The target is a YdhG-like domain-containing protein from Micromonospora.

Target sequence: MSIDDYLAGLAGPLREIGEKLTPIIAATLPGATGAMWHGHPVWSLGDRPGQRPVCLVKAYGSYVTFGLWRGQEITDPSGRLIPGARAMAAVKLRDVADIDPALFSDWLHAAAHLEEA

Starting nanobody, numbered sequentially along the chain: DVQLVESGGGLVHPGGSLRLSCAASGRTSSIYIVGWFRQAPGKDREFVAAIAWRSGLAYYADSVQGRFTISRDNDKNSVYLQMNSLKPEDTAVYYCAAIGPRGLFASPSSYTYWGRGTQVTVSS

Predicted structure:
């Protein structure tokens, strides 16, 4: 199953969110590979899916989660990233209007910059 | 190895305007956010405004929202603070500062690079 297949299987509103997110991720993380991992899209910097993962997209019943593995470590002036387990933080997206391309690109760039130690 | 130089401070009457500039040089690729802070005599440095270096998204302290505008010109590696409707309580030394991708954008202790400051005095 590809990421495109995953998105095509989502209910219309959730599919729109996923389809708006994936170009932002791809443009911001040209060195990352997007692949299905554990049943949802993951973008990773390592040689295999899930190796050095940066971000994920996962649909639930009424929202899409956009998550960052090191989201608690990055500067987030918007306050929209909600801490999760370990160093993760995420945002729940219920409508395409919840996507701020400039803000999300800043988050992704910061996350990738952390990996350039 | 990022250098920040402020300019544009001065004396103005209440209700007046000033435009501060912050020129960045050196390893500017390490900059994630540029912020303005201010310090009045006997007080701690306080957050004024910040701008994301790449996107230009701007963030403001409540006390200056609607009066101050932060902007950037990345061709000139510069950040600007347009200060309108100035009040005597805006009197302070204003500092430009820069932070990488981690830390709290409104906390002075998170900022790695600092300018020397420029005095703003609002007085009758």
């Amino acid at each position: 199953m590809s990421i495109d297949d995953y998105l095509a299987g989502l209910a219309g509103p959730l599919r729109e969110i996923g389809e708006k997110l994936t170009p932002i991720i791809a443009a911001t993380l040209p060195g990352a590979t997007g692949a299905m991992w554990h049943g949802h899209p993951v973008w990773s910097l390592g040689d295999r899916p899930g190796q050095r993962p940066v971000c994920l997209v996962k649909a639930y019943g009424s929202y899409v989660t956009f998550g960052l593995w090191r989201g608690q470590e990055i500067t987030d002036p918007s306050g929209r990233l909600i801490p999760g387990a370990r160093a993760m933080a995420a945002v729940k997206l219920r409508d395409v209007a919840d996507i701020d391309p400039a803000l999300f690109s800043d988050w992704l760039h910061a996350a990738a910059h952390l990996e350039e130690a | 190895d990022v250098q920040l130089v402020e300019s544009g401070g001065g004396l103005v009457h209440p209700g007046g305007s000033l435009r501060l500039s912050c020129a960045a040089s050196g390893r500017t690729s390490s900059i994630y956010i540029v912020g303005w802070f201010r310090q009045a005599p006997g007080k701690d440095r306080e957050f004024v405004a910040a701008i994301a270096w790449r996107s230009g998204l701007a963030y403001y302290a409540d006390s200056v929202q609607g009066r101050f505008t932060i902007s950037r010109d990345n061709d000139k590696n510069s950040v600007y603070l347009q200060m309108n409707s100035l009040k005597p309580e805006d009197t302070a030394v204003y500092y430009c500062a820069a932070i990488g991708p981690r830390g709290l954008f409104a906390s002075p202790s998170s900022y790695t690079y600092w300018g020397r400051g420029t005095q703003v005095t609002v007085s009758s």

All structures and all effects of sequence changes described here are computed predictions, not measurements.

## Mutant 1: position 102

The starting nanobody is the first template. Does changing its CDR3 residue Arg102 to Tyr worsen predicted binding?

Result: Yes, greatly. Arg102 forms a salt bridge with target Glu73 and rests against target Leu114, despite the like charge of target Arg70 nearby. Neutral tyrosine cannot form that bridge, which may explain why the mutant has no reliable binding pose.

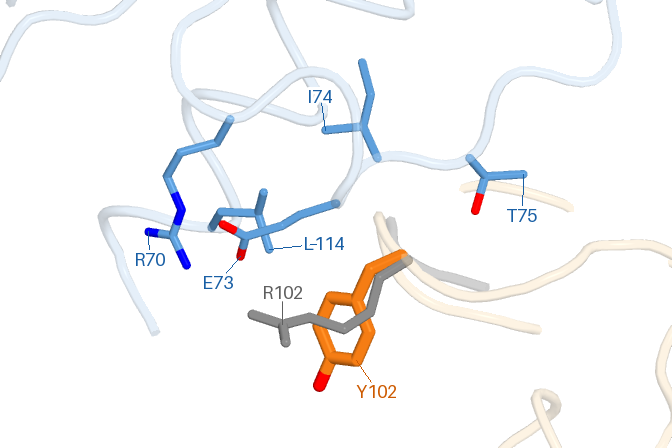
Arg102 to Tyr near target Arg70, Glu73 and Leu114, with the old side chain gray, the new one orange and target residues blue. Only one of the repeated predictions is pictured each time, with dashes for its possible hydrogen bonds; the text counts only contacts that most of the models share.

## Mutant 2: positions 32, 33 and 59

With Tyr32 to Phe and Ile33 to Val in CDR1, plus Tyr59 to Asp in CDR2, is the nanobody predicted to bind more strongly or more weakly?

Result: Much more weakly. Tyr32 lies against target Thr75, Asp106 and Ala110 and hydrogen-bonds to the Asp106 backbone, while Ile33 and Tyr59 contact target Pro77. The changes remove a hydroxyl and reduce the nonpolar surface facing the proline. No dependable pose emerges, and their effects cannot be separated.

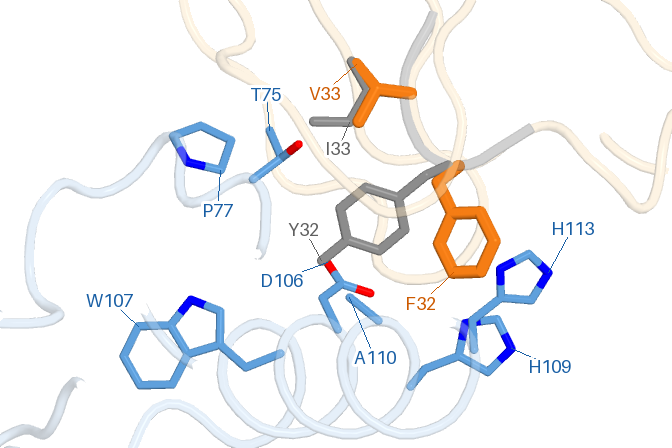
Tyr32 to Phe and Ile33 to Val, overlaid on the earlier pose near target Thr75, Pro77 and Asp106.

## Mutant 3: position 52

Where does Ala52 to Thr in CDR2 belong: stronger predicted binding, weaker, or no change?

Result: Stronger. Alanine only grazes target Asp106, whereas threonine packs against it and forms a hydrogen bond. A small hydroxyl-bearing side chain appears to suit this carboxylate. The nanobody's Ser55 also gains hydrogen bonds to the backbone of target Ala102 and, through its own backbone, to Asp106. This mutant becomes the template.

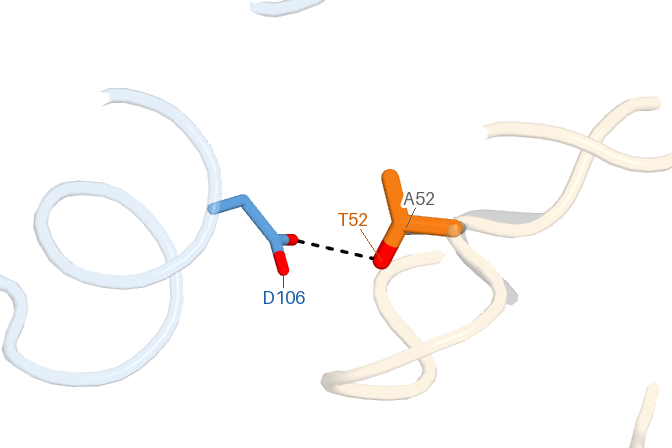
Ala52 to Thr beside target Asp106.

## Mutant 4: position 106

Is a mutant with CDR3 Ala106 to Ser expected to bind worse than the template?

Result: No, about equally well. Neither side chain makes lasting contact with the target, so the added hydroxyl presumably has little to offer. The template keeps alanine.

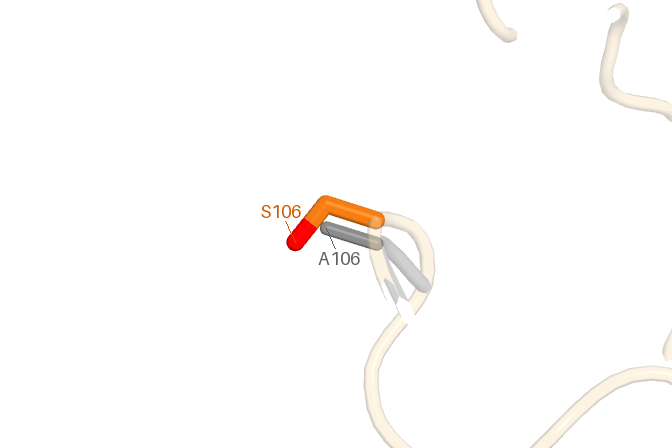
Ala106 to Ser, with no target residue near enough to show.

## Mutant 5: positions 57, 106 and 107

Do Leu57 to Asn in CDR2, with Ala106 to Val and Ser107 to Gly in CDR3, strengthen or weaken predicted binding?

Result: They weaken it sharply. Only Leu57 has steady target contacts, with Ala102 and Leu103, a nonpolar patch ill suited to asparagine. That is a plausible reason why no convincing pose is found, though the other changes could disturb CDR3.

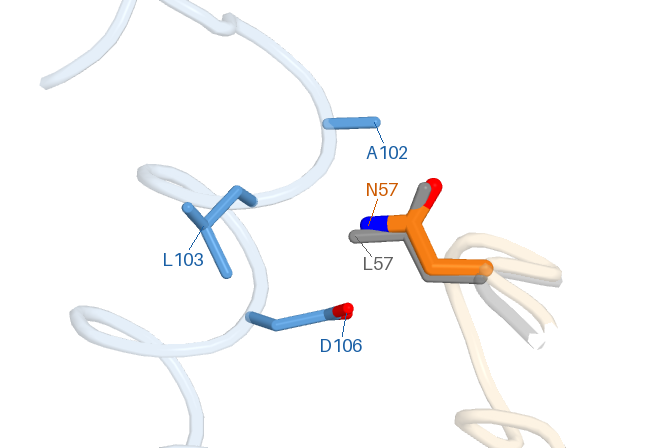
Leu57 to Asn near target Ala102, Leu103 and Asp106.

## Mutant 6: position 52

How would you classify Thr52 to Glu: predicted gain in binding, loss, or no change?

Result: A large loss. Threonine hydrogen-bonds to target Asp106, while glutamate would bring a longer, negatively charged side chain up to that carboxylate. Repulsion and crowding are likely causes, although the mutant's pose is too uncertain to show this.

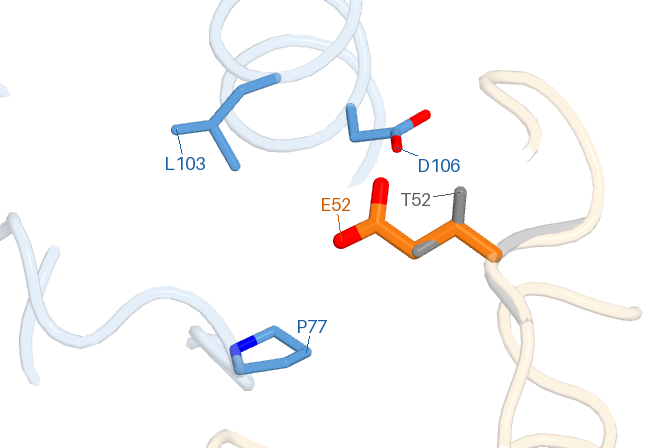
Thr52 to Glu, overlaid on the earlier pose near target Pro77, Leu103 and Asp106.

## Mutant 7: positions 52 and 55

Is predicted binding worse with Thr52 to Tyr and Ser55 to Tyr together?

Result: Yes, far worse. Both original residues hydrogen-bond to target Asp106, and Ser55 also bonds to the backbone of target Ala102. Tyrosine carries its hydroxyl beyond a bulky ring, probably too far out for these close contacts. No reliable pose results, and either change could be responsible.

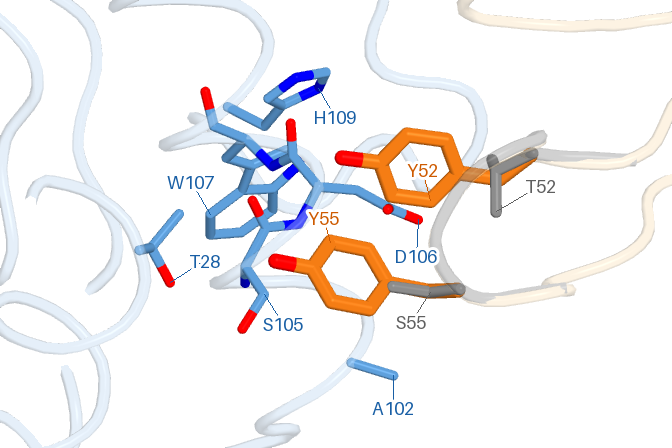
Thr52 to Tyr and Ser55 to Tyr, overlaid on the earlier pose near target Ala102, Ser105 and Asp106.

## Mutant 8: position 103

Should Gly103 to Thr in CDR3 give a stronger or a weaker binder?

Result: A much weaker one is predicted. Gly103 hydrogen-bonds through its backbone to target Thr75, and the mutant has no well-defined pose. A branched side chain may crowd this close approach or prevent a backbone shape that glycine allows.

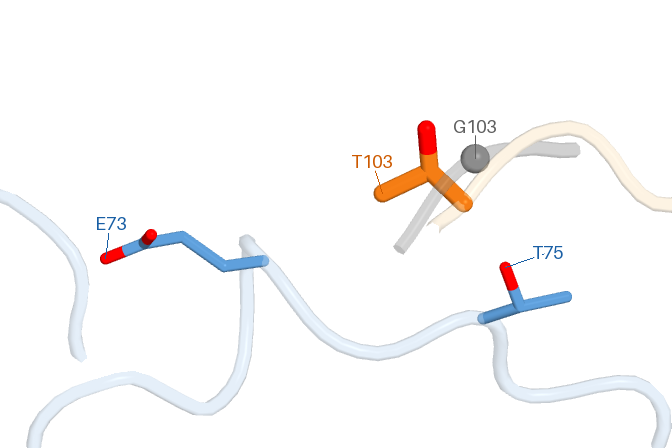
Gly103 to Thr near target Glu73 and Thr75.

## Mutant 9: positions 99 and 104

For Ile99 to Lys with Leu104 to Arg, both in CDR3, is predicted binding stronger, weaker or unchanged?

Result: Stronger. Ile99 only brushes target Thr75, but lysine's long, amine-tipped side chain forms a hydrogen bond with it. Position 104 goes from no consistent contact to a light touch on Thr75. The new bond is an appealing explanation, though neither change is tested alone. Both enter the template.

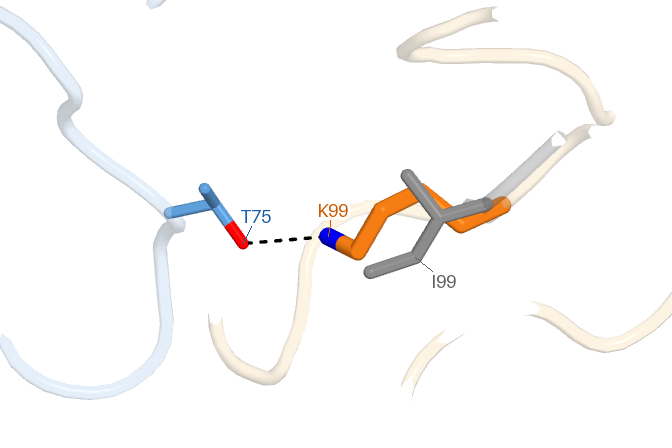
Ile99 to Lys beside target Thr75.

## Mutant 10: position 101

Does Pro101 to Val in CDR3 make for a worse predicted binder?

Result: No, a better one. Both residues use their backbone to hydrogen-bond with target Thr75, and both nestle against target Ala110, His113 and Leu114. Elsewhere, the nanobody's Tyr32 shifts its hydrogen bond from the Thr75 backbone to that of target Asp106, and its Phe105 loses contact with Thr75. These contacts do not clearly explain the gain, but valine may let the loop settle more freely. The template adopts Val101.

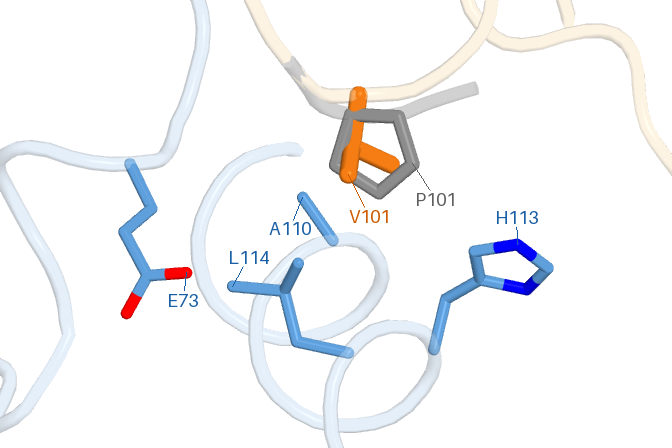
Pro101 to Val near target Ala110, His113 and Leu114.

## Mutant 11: position 54

Does Arg54 to Ile in CDR2 raise or lower predicted affinity?

Result: Neither, it is about level. Both side chains lie against target His109, suggesting that this contact needs no positive charge. Arg54 stays.

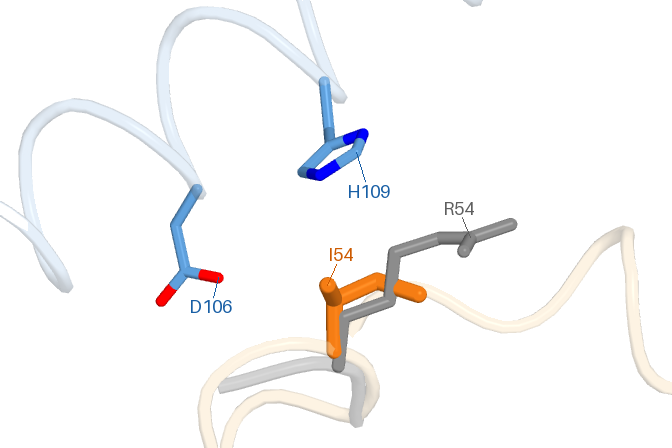
Arg54 to Ile near target Asp106 and His109.

## Mutant 12: position 104

Which fits Arg104 to Met: stronger predicted binding, weaker, or no change?

Result: No real change. Both residues just skim target Thr75. The charge here seems dispensable, which points tentatively to Lys99 as the useful half of mutant 9. The template retains Arg104.

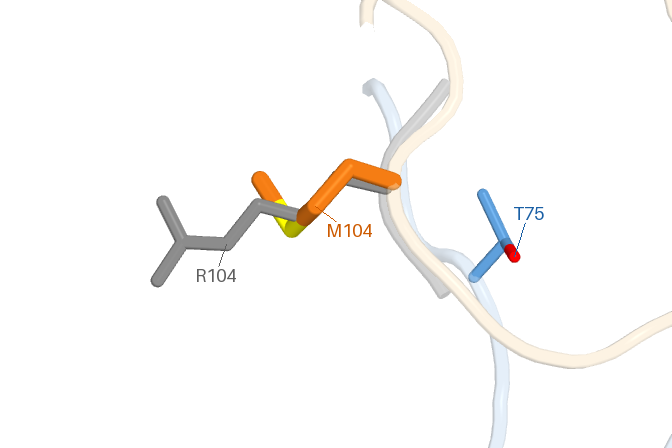
Arg104 to Met beside target Thr75.

## Mutant 13: position 102

Is the Arg102 to Phe mutant predicted to bind worse than the template?

Result: Yes, by a wide margin. Phenylalanine keeps the packing on target Leu114 and the backbone hydrogen bond that this position now makes to target Thr75. However, it merely leans on target Glu73, and losing the salt bridge probably outweighs any relief from repulsion by target Arg70. The nanobody's Tyr32 also switches its bond back from the Asp106 backbone to that of Thr75.

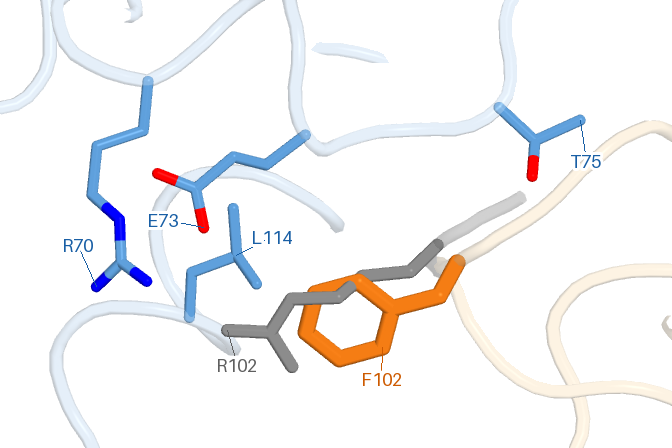
Arg102 to Phe near target Arg70, Glu73, Thr75 and Leu114.

## Mutant 14: positions 57, 101 and 105

Taken together, do Leu57 to Ser, Val101 to Pro and Phe105 to Tyr make predicted binding stronger or weaker?

Result: Far weaker. Ser57 gives up leucine's packing on target Ala102 and Leu103 and only grazes target Asp106. Pro101 keeps valine's contacts but undoes an earlier gain, while Tyr105 contacts target Thr75 as well as Pro77. The nanobody's Ser55 loses its bond to the Ala102 backbone, and Tyr32 again switches from Asp106 to Thr75. Losing Leu57 is a suspect, as in mutant 5, but is not isolated.

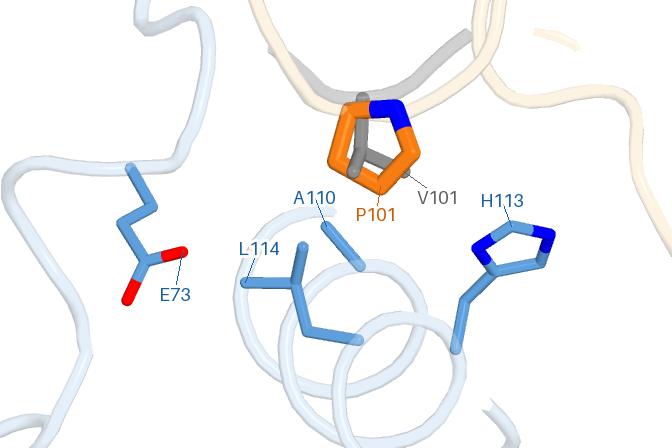
Val101 to Pro near target Ala110, His113 and Leu114.

## Mutant 15: position 102

On the current template, does Arg102 to Tyr count as a predicted gain in binding, a loss, or no change?

Result: A large loss. This time there is a pose to inspect, and it resembles the phenylalanine mutant's, including the Tyr32 switch. The ring sits against target Glu73 and Leu114, and the backbone bond to target Thr75 survives. A hydroxyl apparently cannot replace the salt bridge.

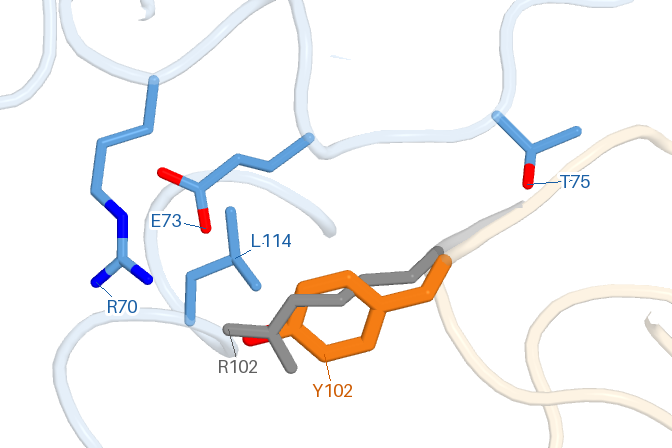
Arg102 to Tyr near target Arg70, Glu73, Thr75 and Leu114.

## Mutant 16: position 33

Would Ile33 to Arg in CDR1 be expected to bind worse?

Result: Yes, much worse. In this template Ile33 rests on target Thr75. Arginine finds no stable contact, and the nanobody takes a different pose, suggesting that a long, charged side chain fits poorly here.

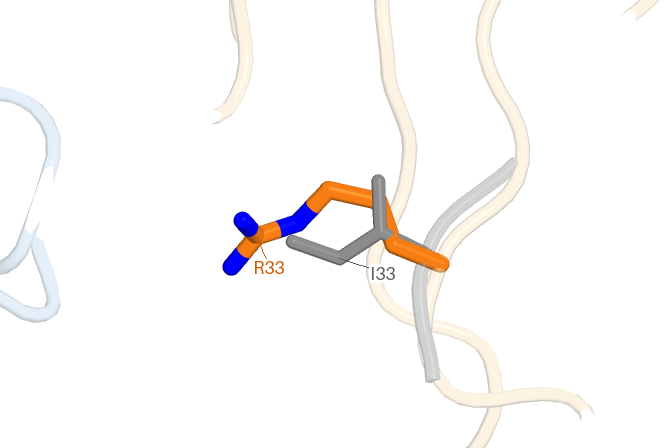
Ile33 to Arg, with the earlier binder overlaid on the new pose and no target residue near enough to show.

## Mutant 17: positions 33, 55 and 105

With Ile33 to Phe, Ser55 to Thr and Phe105 to Leu, is the predicted binder stronger or weaker?

Result: Stronger. Phe33 extends its contact from target Thr75 to Pro77, and Leu105 extends from Pro77 to Thr75. Thr55 keeps the hydrogen bond to target Asp106 and packs on Asp106 and Ala102, though it lacks serine's bond to the Ala102 backbone. The nanobody's Tyr32 moves its packing from Thr75 to target Ile74, and Arg54 gains a hydrogen bond to target Ser105. Fuller nonpolar coverage of the target loop may help, but no single change can be credited. All three are kept.

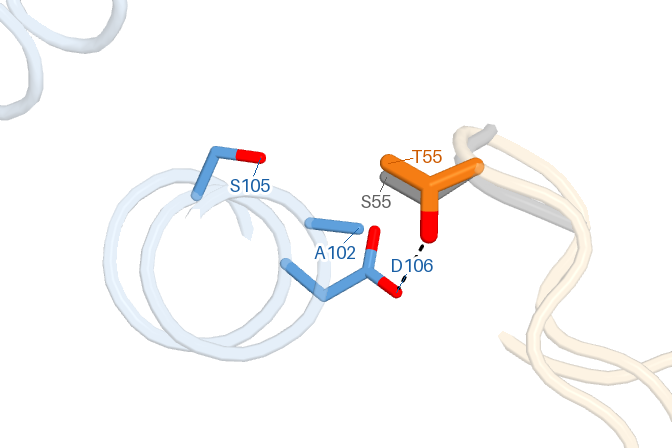
Ser55 to Thr near target Ala102, Ser105 and Asp106.

## What the predictions favor

Mutant 17 is the best design overall, with a confidently modelled interface and far stronger predicted binding than the start. It carries Ile33 to Phe, Ala52 to Thr, Ser55 to Thr, Ile99 to Lys, Pro101 to Val, Leu104 to Arg and Phe105 to Leu.

Final sequence: DVQLVESGGGLVHPGGSLRLSCAASGRTSSIYFVGWFRQAPGKDREFVAAITWRTGLAYYADSVQGRFTISRDNDKNSVYLQMNSLKPEDTAVYYCAAKGVRGRLASPSSYTYWGRGTQVTVSS

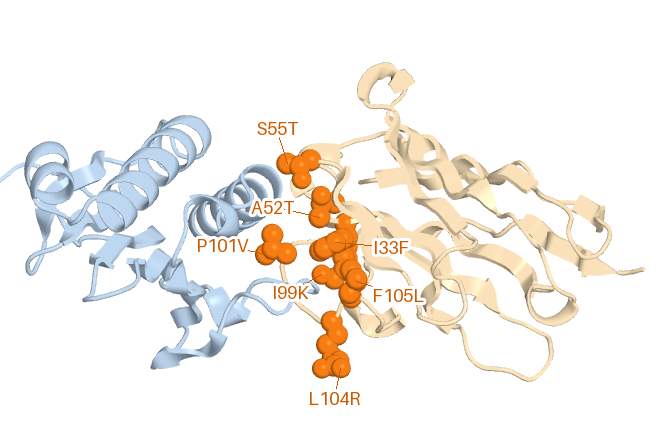
The final complex, with the target pale blue, the nanobody pale orange and side chains that differ from the start as orange spheres.

Along the target's helix, the predictions favor small hydroxyl-bearing side chains at nanobody positions 52 and 55, facing Asp106. Nonpolar residues suit the patches on either side: Leu57 against target Ala102 and Leu103, and Val101 against target Ala110, His113 and Leu114. The nanobody's Tyr32 bridges this helix and the neighboring target loop.

At that loop, they favor nanobody Arg102 paired with target Glu73, and hydrogen bonds to target Thr75 from Lys99 and the backbone of positions 101 to 103. Phe33, Leu105 and Tyr59 supply nonpolar cover for target Pro77. Nanobody positions 54, 104 and 106 each tolerate the one substitution tested there alone against the template.

The predictions argue against an acid at nanobody position 52, an aromatic ring at 102, threonine in place of Gly103, and arginine at 33. Less certainly, because the evidence comes from combined changes, they also disfavor bulky rings at 52 and 55 and small polar residues at 57.